The target is a DUF4440 domain-containing protein from Algoriphagus, and the binder is a minibinder of 64 residues. Everything below, structures and outcomes alike, was computed by a structure prediction model; no assay measured any of it.

Target sequence: MKQCIRNLILGFTLLLGIATQQSNAQLSEEQYKVLSSMYDGTSVELFEYTIEAKLWSKFLNSKDLDFYKIATCYFFDDDFMIASQEVEAKLWGARSKRLEKKKLPDAIELIESYELASVRITEPVIVGKYAFVFQEAEDNQFLFILIKEDNIWSWQCYLQLYQEPFVDPSIR

Starting binder sequence: MKLELTLEQVVALLDALDEQDEYDAEYGPVPPNDPAFPTYVPPKARKKTKKILREIYKELEAKQ

Computed backbone of the complex, before any changes:
Amino acid sequence: MKQCIRNLILGFTLLLGIATQQSNAQLSEEQYKVLSSMYDGTSVELFEYTIEAKLWSKFLNSKDLDFYKIATCYFFDDDFMIASQEVEAKLWGARSKRLEKKKLPDAIELIESYELASVRITEPVIVGKYAFVFQEAEDNQFLFILIKEDNIWSWQCYLQLYQEPFVDPSIR
Amino acid sequence: MKLELTLEQVVALLDALDEQDEYDAEYGPVPPNDPAFPTYVPPKARKKTKKILREIYKELEAKQ
């Protein structure tokens, strides 16, 4: 009897540990609403994990969001400027998270292979009424901006991001 | 709105959005997973943005 109880307690502890670890790797329901709106009606082959945005962390301190790009996105208020300043901080520490097919529209197919997926995204960053999603498509990188109006997310624009050239250390 | 625009800037923005209208008329709206422009405003948002920019144009023109 004592041995059986101790074994049950140990098994229970391991199960709880596993469950706790899995729950920390999930997007919120609001983040899934952003993704559903961004890809509404679109057949997409999306990488099944969110990617880390550290390669894009410099864009908010550079000319990547130049005047014409910001103005055409219809962001003529202080709330956007404040929100954009918070995006880098929220993404810098964000870890890769697995996307759950059941929480996405049927038209989105999750692809296990990083290389074979046609698009890859960061987790949505939500600041007030704005949402920011960094998308990698082929060799190009884009910032998608969505706005929430009347409790509905809608895709407002995308901007192509500039990357600083890197010299591969093996190719000097 | 907090972004201060000149007449020249407003015209340039409207011209850029007109180019996107012309593309969509020929080829259909740009899908989010296959971007065709460095900057793109989808049709519904573009219509709203153009309306606002035309009102800004009228205000700036009246100040000349």
């Amino acid at each position: 009897m004592k041995q059986c109880i101790r074994n049950l307690i140990l098994g229970f502890t391991l199960l709880l540990g596993i469950a706790t670890q899995q729950s920390n790797a999930q997007l919120s329901e609001e983040q899934y609403k952003v993704l559903s709106s961004m890809y509404d009606g679109t057949s997409v082959e999306l990488f099944e994990y969110t990617i880390e945005a550290k390669l894009w962390s410099k864009f908010l301190n550079s000319k990547d969001l130049d005047f014409y790009k910001i103005a055409t996105c219809y962001f003529f208020d202080d709330d956007f400027m404040i929100a954009s300043q918070e995006v880098e901080a929220k993404l810098w520490g964000a870890r890769s998270k697995r996307l759950e097919k059941k929480k996405l529209p049927d038209a989105i197919e999750l692809i296990e292979s990083y290389e074979l997926a046609s698009v890859r995204i960061t987790e949505p960053v939500i600041v007030g009424k704005y949402a920011f999603v960094f998308q990698e498509a082929e060799d190009n990188q884009f910032l998608f901006i969505l706005i929430k109006e009347d409790n509905i997310w809608s895709w407002q624009c995308y901007l192509q991001l500039y990357q600083e050239p890197f010299v591969d250390p093996s190719i000097r | 709105m907090k972004l201060e625009l000149t007449l020249e800037q407003v015209v340039a923005l409207l011209d850029a959005l007109d180019e996107q209208d012309e593309y969509d008329a020929e080829y259909g709206p740009v899908p989010p997973n296959d971007p065709a422009f460095p900057t793109y405003v989808p049709p519904k948002a573009r219509k709203k943005t153009k309306k606002i920019l035309r009102e800004i144009y009228k205000e700036l023109e009246a100040k000349q």

The chemical problem was a site rich in aromatic side chains but mixed in character. On the target, Phe67 and Tyr68 came from a helix, Tyr74 and Phe76 from a loop, and Phe142, Phe144, Trp155 and Tyr158 from strands. Among them lay polar and charged groups such as Gln135, Glu149 and Gln156, and stretches of backbone open to hydrogen bonding. A binder had to cover the greasy surface without stranding the polar groups.

The starting binder met the site with four segments. Leu3 and Leu5, near its start, lay against the target's Phe67. Its first helix placed Ala12 and Leu13 on Tyr68. A long loop, from Pro32 to Pro42, ran past the strands, with backbone hydrogen bonds to Gln135, Tyr158 and Gln160. Its second helix brought Ala45 to Gln156, Lys48 to Glu149, and Thr49 and Ile52 to Tyr74. This was the first parent sequence; each variant was compared with the parent of its moment and replaced it only if predicted to bind better.

The first variant tried Phe37His together with Tyr40Trp, both in the binder's loop; binding to the target dropped sharply, per the model. In the parent, Phe37 gave a backbone hydrogen bond to the target's Tyr158, while Tyr40 lay against Trp155 and Tyr158 and paired with Tyr158 through backbone. The variant's placement was too uncertain to show what became of these contacts, and the two substitutions could not be told apart. The parent was kept.

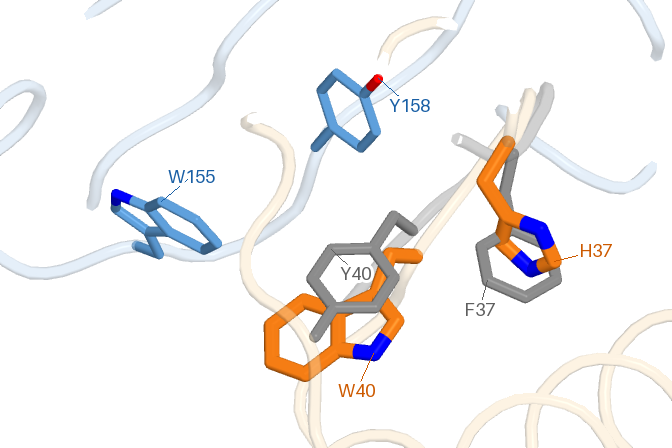
Phe37His and Tyr40Trp near Trp155 and Tyr158 of the target, with the old side chains in gray, the new ones in orange and the target's residues in blue. Dashes in these pictures mark polar contacts in a single prediction; some don't hold up in repeat predictions, and the text doesn't count them.

As for Pro32Val with Val41Asp, also in the loop, the binder ended up binding far worse in the prediction. Pro32 had touched the target's Tyr39, Thr42, Phe144 and Trp155, and its backbone had bonded to Gln135. Val41 had made only slight contact with Thr72, Gln156 and Cys157. Aspartate's charge may have been unwelcome there, but the model gave no dependable pose, and either substitution could have been responsible. The parent stayed.

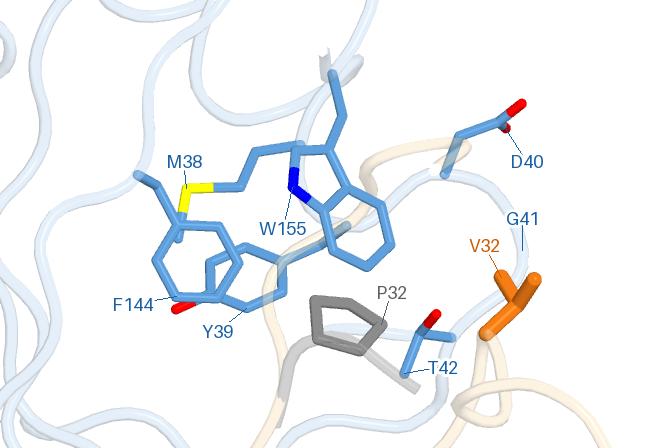
Pro32Val laid onto the earlier design's pose, near Tyr39, Thr42, Phe144 and Trp155 of the target.

It was through Pro42Ala, at the end of the loop, that the binder was next modified, and its predicted affinity for the target fell. Proline had rested on the target's Trp155 and Gln156. Alanine still touched both and even added a backbone hydrogen bond with Gln156, but Leu3 lost Ala71 and Pro32 lost Thr42. The smaller side chain probably filled the space less well. The parent was unchanged.

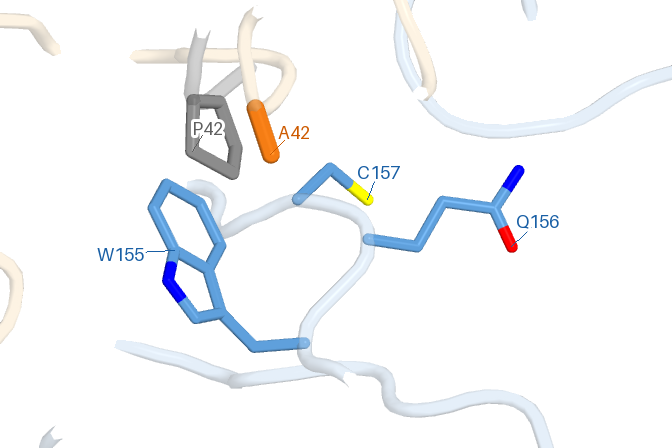
Pro42Ala beside Trp155, Gln156 and Cys157 of the target.

Applied to the parent sequence, Pro42Ser plus Ala45Ser strongly disfavored binding, per the model. Ala45, early in the second helix, had sat against the target's Gln156, next to the ground covered by Pro42. Both substitutions put a hydroxyl where a nonpolar side chain had been, which may not have suited the neighborhood. With no reliable pose, their shares could not be separated, and the parent held.

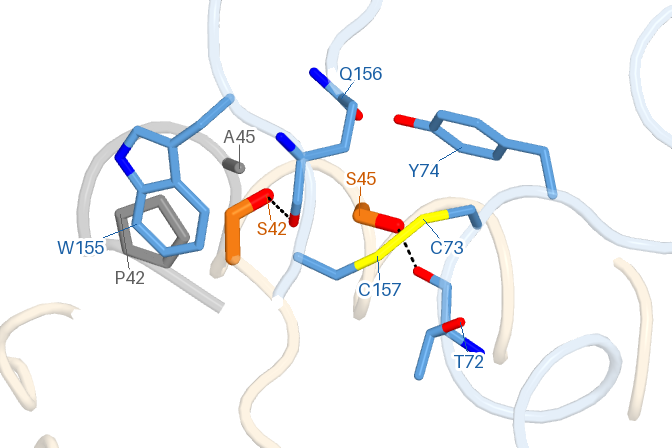
Pro42Ser and Ala45Ser near Trp155, Gln156 and Cys157 of the target.

The next variant tried Tyr40Met with Thr49His; binding was predicted to drop by a large margin. Tyr40 was the loop residue lying on the target's Trp155 and Tyr158, and Thr49, in the second helix, touched Tyr74. Methionine is nonpolar but not aromatic, so it may have been a poor stand-in for tyrosine. The pose was again unsettled and the histidine's part unknown. The parent carried on.

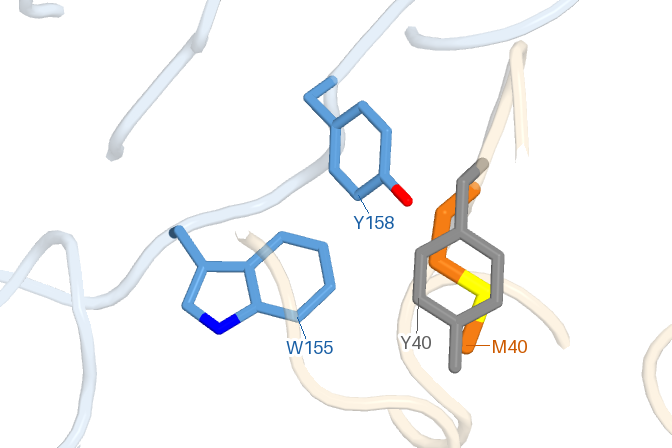
Tyr40Met near Trp155 and Tyr158 of the target.

As for Tyr40Gly, the binder ended up binding far worse in the model's estimate. This substitution came alone, removing the whole side chain that had covered Trp155 and Tyr158. Loss of that aromatic bulk is a likely reason, although no trustworthy pose showed how the loop responded. The parent was retained.

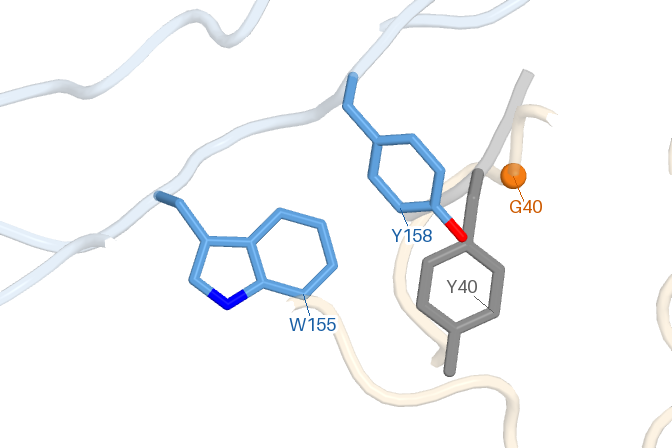
Tyr40Gly beside Trp155 and Tyr158 of the target.

It was through Ala16Ile, in the first helix, that the binder was modified next, and its predicted affinity for the target rose. Alanine had made no steady contact. Isoleucine reached the target's Tyr68, and Leu3 gained Tyr74, while Leu13 gave up Thr72. The larger nonpolar side chain probably covered more of the tyrosine. Ala16Ile was carried forward, making this variant the new parent sequence.

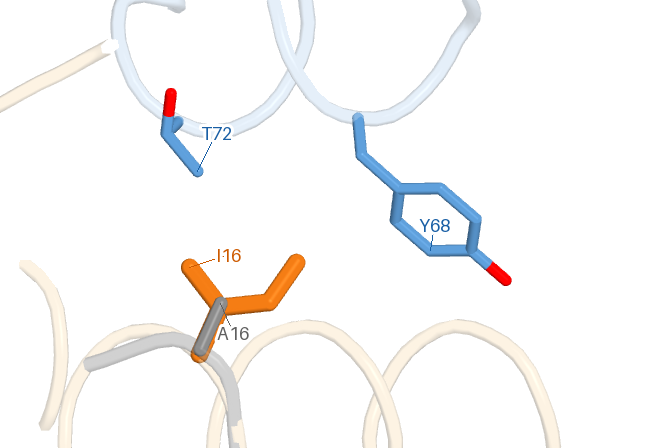
Ala16Ile near Tyr68 and Thr72 of the target.

Applied to that parent, Thr39Val was close to binding-neutral, per the model. Thr39, in the middle of the loop, had touched the target's Lys69. Valine kept that contact and added Thr72 and Leu159, and Leu13 regained Thr72. The extra contacts did not translate into a predicted gain, and nothing in them explains why. The substitution was not adopted.

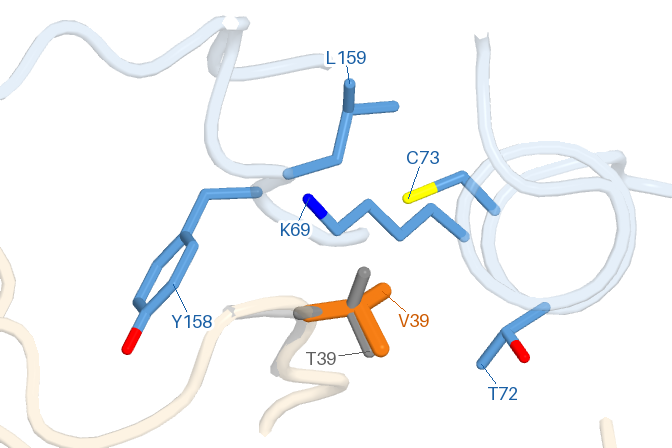
Thr39Val near Lys69, Thr72 and Leu159 of the target.

The next variant tried Ala36Glu together with Thr49Arg; binding to the target rose, per the model. Residue 36, in the loop, kept its backbone hydrogen bond to Tyr158. In the second helix, Thr49 had lacked a steady contact in this parent, whereas the arginine side chain bonded to the backbone of Thr72 and Tyr74. Elsewhere Leu3 gained Phe76, Asn33 gained Thr42, and the Thr39 side chain bonded to the backbone of Tyr158. Arginine's long polar side chain is a plausible contributor, but the pair was never split. Both substitutions entered the new parent.

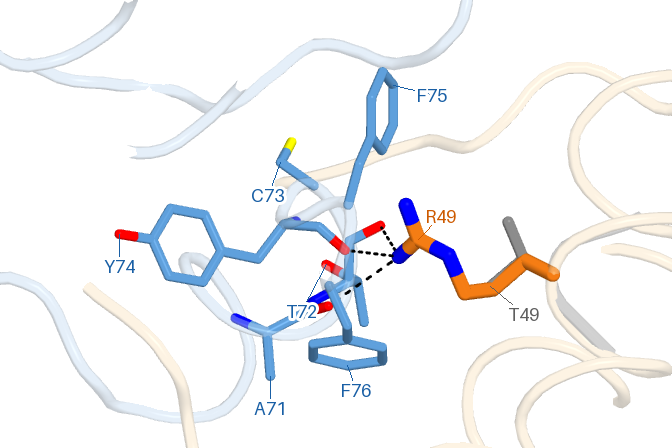
Thr49Arg near Thr72, Cys73 and Tyr74 of the target.

As for Lys2Glu with Tyr40Ser, the binder ended up binding far worse, by prediction. Residue 2, near the start of the chain, made the same slight contacts with the target's Tyr74 and Met81 before and after. Serine at 40 kept Trp155 and the backbone pairing with Tyr158 but lost its side-chain contact with Tyr158. Pro32 also lost Thr42 and its bond to Gln135. Serine's small size probably left the aromatic pair poorly covered, though the charge reversal at Lys2 could not be ruled out. The parent remained.

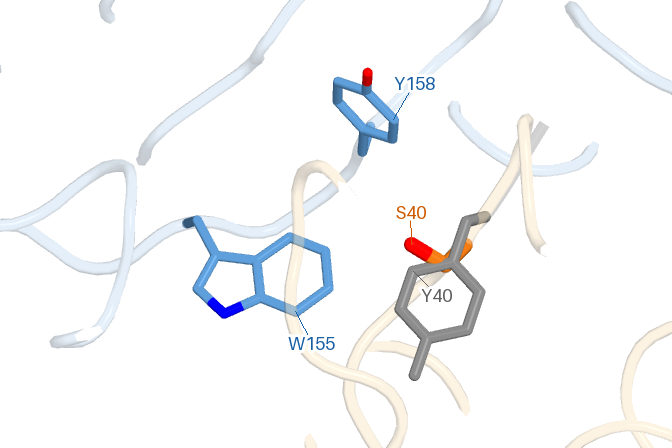
Tyr40Ser near Trp155 and Tyr158 of the target.

It was through Asn33Tyr, in the loop, that the binder was modified, and its predicted affinity for the target fell. The asparagine side chain had bonded to the backbone of the target's Ser43 while touching Thr42 and Val44. Tyrosine kept the two contacts but not the hydrogen bond, whose loss may account for the decline. The parent was left as it was.

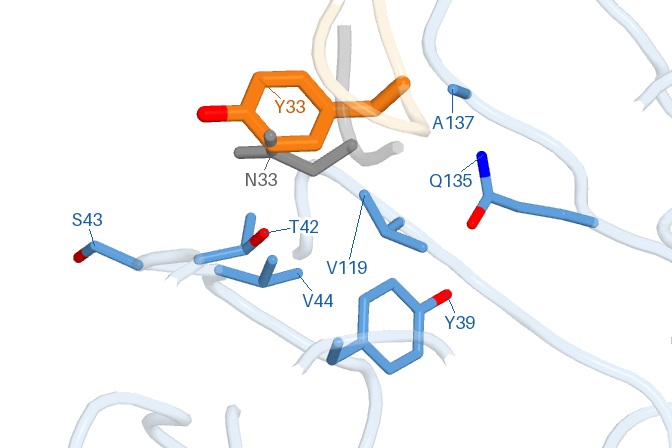
Asn33Tyr near Thr42, Ser43 and Val44 of the target.

Applied to the parent sequence, Pro42Ile strongly disfavored binding, per the model. Like proline, isoleucine touched the target's Trp155 and Gln156, and it gained a backbone hydrogen bond with Gln156. But Pro32, farther back in the loop, lost Tyr39, Thr42 and its bond to Gln135. Isoleucine is bulkier than proline, and making room for it may have disturbed the loop. The parent stood.

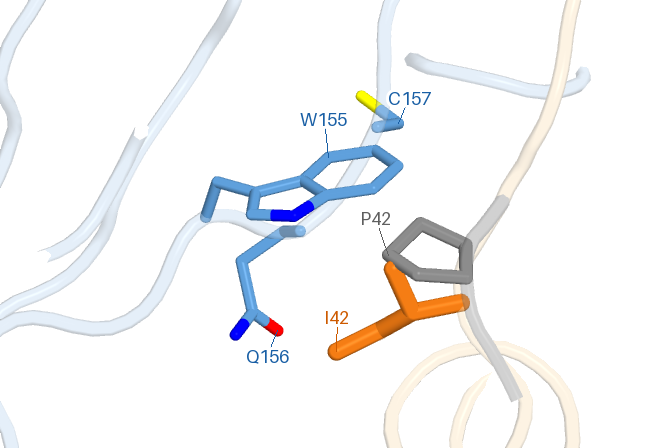
Pro42Ile beside Trp155, Gln156 and Cys157 of the target.

The next variant tried Ala45Asp; binding was predicted to drop heavily. Ala45, at the start of the second helix, had been a small nonpolar contact for the target's Gln156. Aspartate is larger and negatively charged, either of which might have been poorly tolerated. The resulting pose was too doubtful to say more, and the parent was kept.

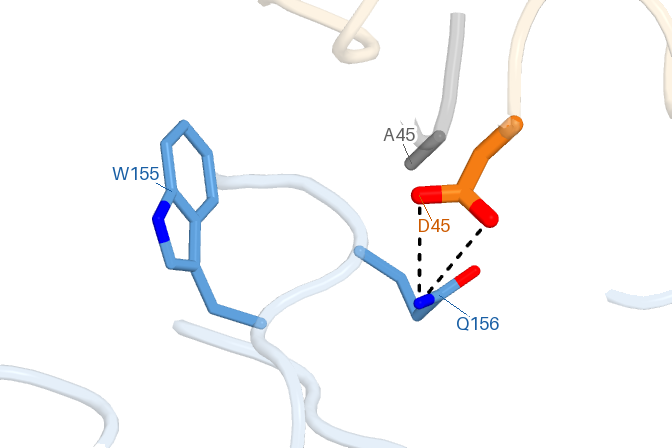
Ala45Asp near Trp155 and Gln156 of the target.

As for Lys48Asn, the binder ended up binding about as well as before, in the model's view. Lys48, in the second helix, had formed a salt bridge with the target's Glu149. Asparagine, shorter and uncharged, made no steady contact. The salt bridge therefore seemed to add little to predicted binding. With no gain, lysine stayed in the parent.

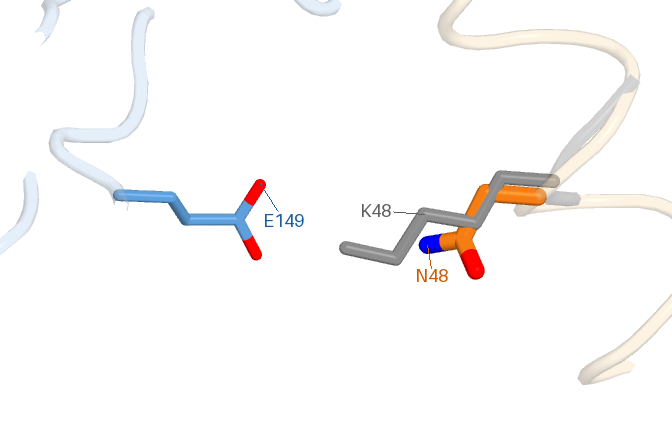
Lys48Asn near Glu149 of the target.

It was through Tyr40Trp, this time alone, that the binder was modified, and its predicted affinity for the target fell steeply. Tryptophan retained every contact of the tyrosine: Trp155, Tyr158 and the backbone pairing with Tyr158. Pro31 even gained both aromatics. Pro32, however, lost Tyr39, Thr42 and its bond to Gln135. Tryptophan's greater size may have pushed the loop out of place. The parent went on unaltered.

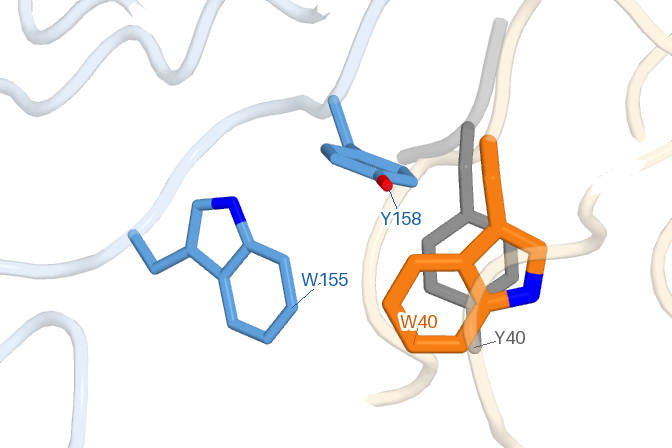
Tyr40Trp, without any other substitution, beside Trp155 and Tyr158 of the target.

Applied to the parent sequence, Pro35Met was roughly binding-neutral, per the model. Pro35, in the loop, had rested on the target's Phe142 and Tyr158. Methionine held both and added Phe144, while Arg49 gained Cys73, Met1 lost Met81 and Asn33 lost Thr42. One nonpolar side chain had replaced another, which may be why so little changed. Proline was retained.

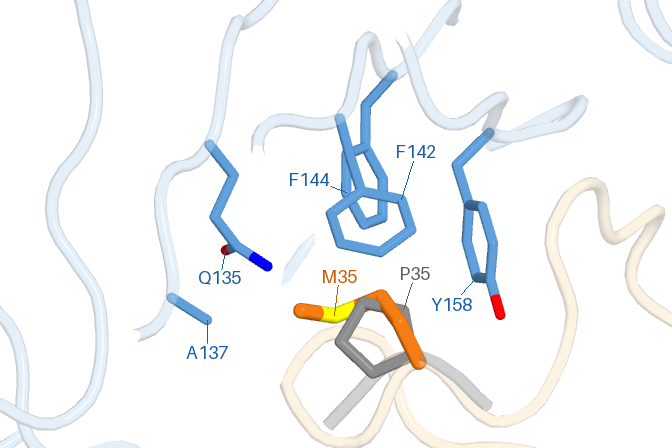
Pro35Met near Phe142, Phe144 and Tyr158 of the target.

The next variant tried Thr39Val again, now in the parent carrying Ala16Ile, Ala36Glu and Thr49Arg; binding to the target rose, per the model. In this parent the threonine touched Lys69, Thr72 and Leu159, and its side chain bonded to Thr72 and to the backbone of Tyr158. Valine lost both hydrogen bonds but kept all three contacts. Leu13 gained Thr72 and Arg49 gained Cys73, while Met1 lost Met81. The contacts do not clearly explain why the same substitution had been neutral earlier. Thr39Val was carried forward into a new parent.

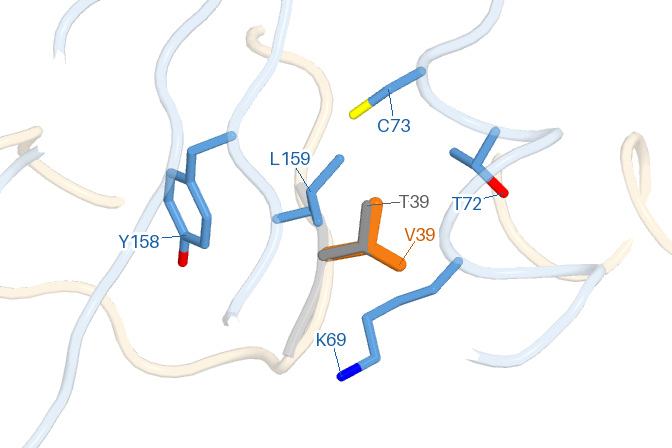
Thr39Val in the later parent, near Lys69, Thr72, Tyr158 and Leu159 of the target.

As for Lys48Phe, the binder ended up binding far worse, by prediction. The position was the one paired with Glu149, where asparagine had been tolerated. Phenylalanine is large and nonpolar, so it may have fitted badly in a place that accepted polar side chains. No dependable pose was available to test this. The parent was kept.

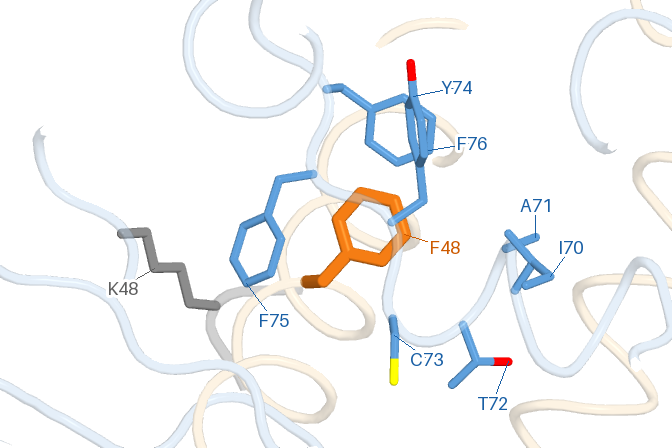
Lys48Phe laid onto the earlier design's pose, near Thr72, Cys73 and Tyr74 of the target.

It was through Gln9Trp, in the first helix, that the binder was modified, and its predicted affinity for the target fell. Glutamine had touched the target's Phe67 and Tyr68, and tryptophan touched them too. But Ala12 and Leu13, farther along the helix, both lost Tyr68. The bulkier side chain probably crowded them off it. The parent was not replaced.

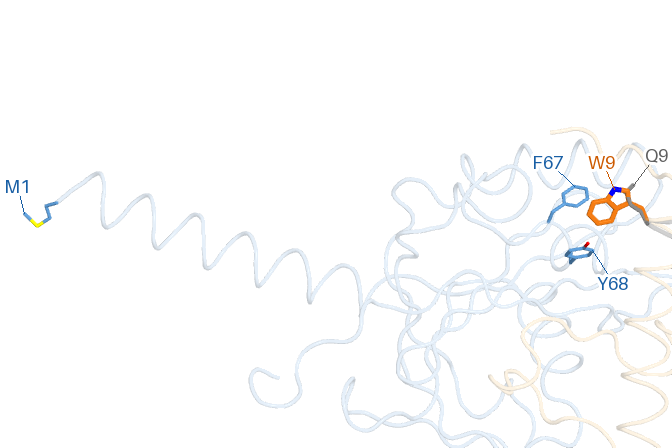
Gln9Trp near Phe67 and Tyr68 of the target.

The overall best design was thus the parent carrying Ala16Ile, Ala36Glu, Thr49Arg and Thr39Val, predicted to bind far better than the starting binder, with a confidently modelled interface.

Final binder sequence: MKLELTLEQVVALLDILDEQDEYDAEYGPVPPNDPEFPVYVPPKARKKRKKILREIYKELEAKQ

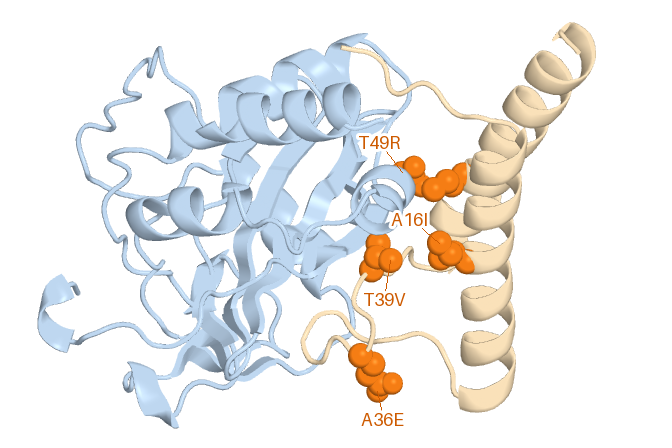
The whole final complex, with the target in pale blue, the binder in pale orange and the side chains that differ from the start as orange spheres.

What this target wants from a binder, as far as the predictions go, is a closely fitted loop held between two helices. At position 40 they favored tyrosine, whose ring covers the target's Trp155 and Tyr158. Glycine and tryptophan each failed alone by a wide margin, and methionine and serine failed in company, so neither less bulk nor more is advisable. Position 42 favored proline against Trp155 and Gln156: alanine cost something, isoleucine much more, and an added backbone hydrogen bond rescued neither.

Near these, position 45 appeared to need a small nonpolar residue. Aspartate was heavily penalized, while serine was tested only alongside a change at 42. Position 33 favored asparagine, whose side chain can bond to the backbone of Ser43. Pro32 spans Tyr39, Thr42, Phe144 and Trp155 and is best left alone, although its only substitution came paired with another.

On the first helix, the predictions favored isoleucine at 16 to cover Tyr68, and glutamine rather than tryptophan at 9, so that Ala12 and Leu13 keep their hold on the same tyrosine. On the second helix, arginine at 49 can reach the backbone of Thr72 and Tyr74, though its benefit was never separated from that of glutamate at 36. Position 48 accepted lysine or asparagine but not phenylalanine. Position 35 took proline or methionine equally well, and valine at 39 helped only in the later parent.

The broader lesson is that keeping a residue's own contacts was not enough. Several substitutions touched the same target residues as before and were still predicted to bind worse, often as neighboring contacts were lost. On this site the predictions favor adding nonpolar or hydrogen-bonding reach where the binder had no steady contact, and avoiding added bulk or charge where the fit was already close.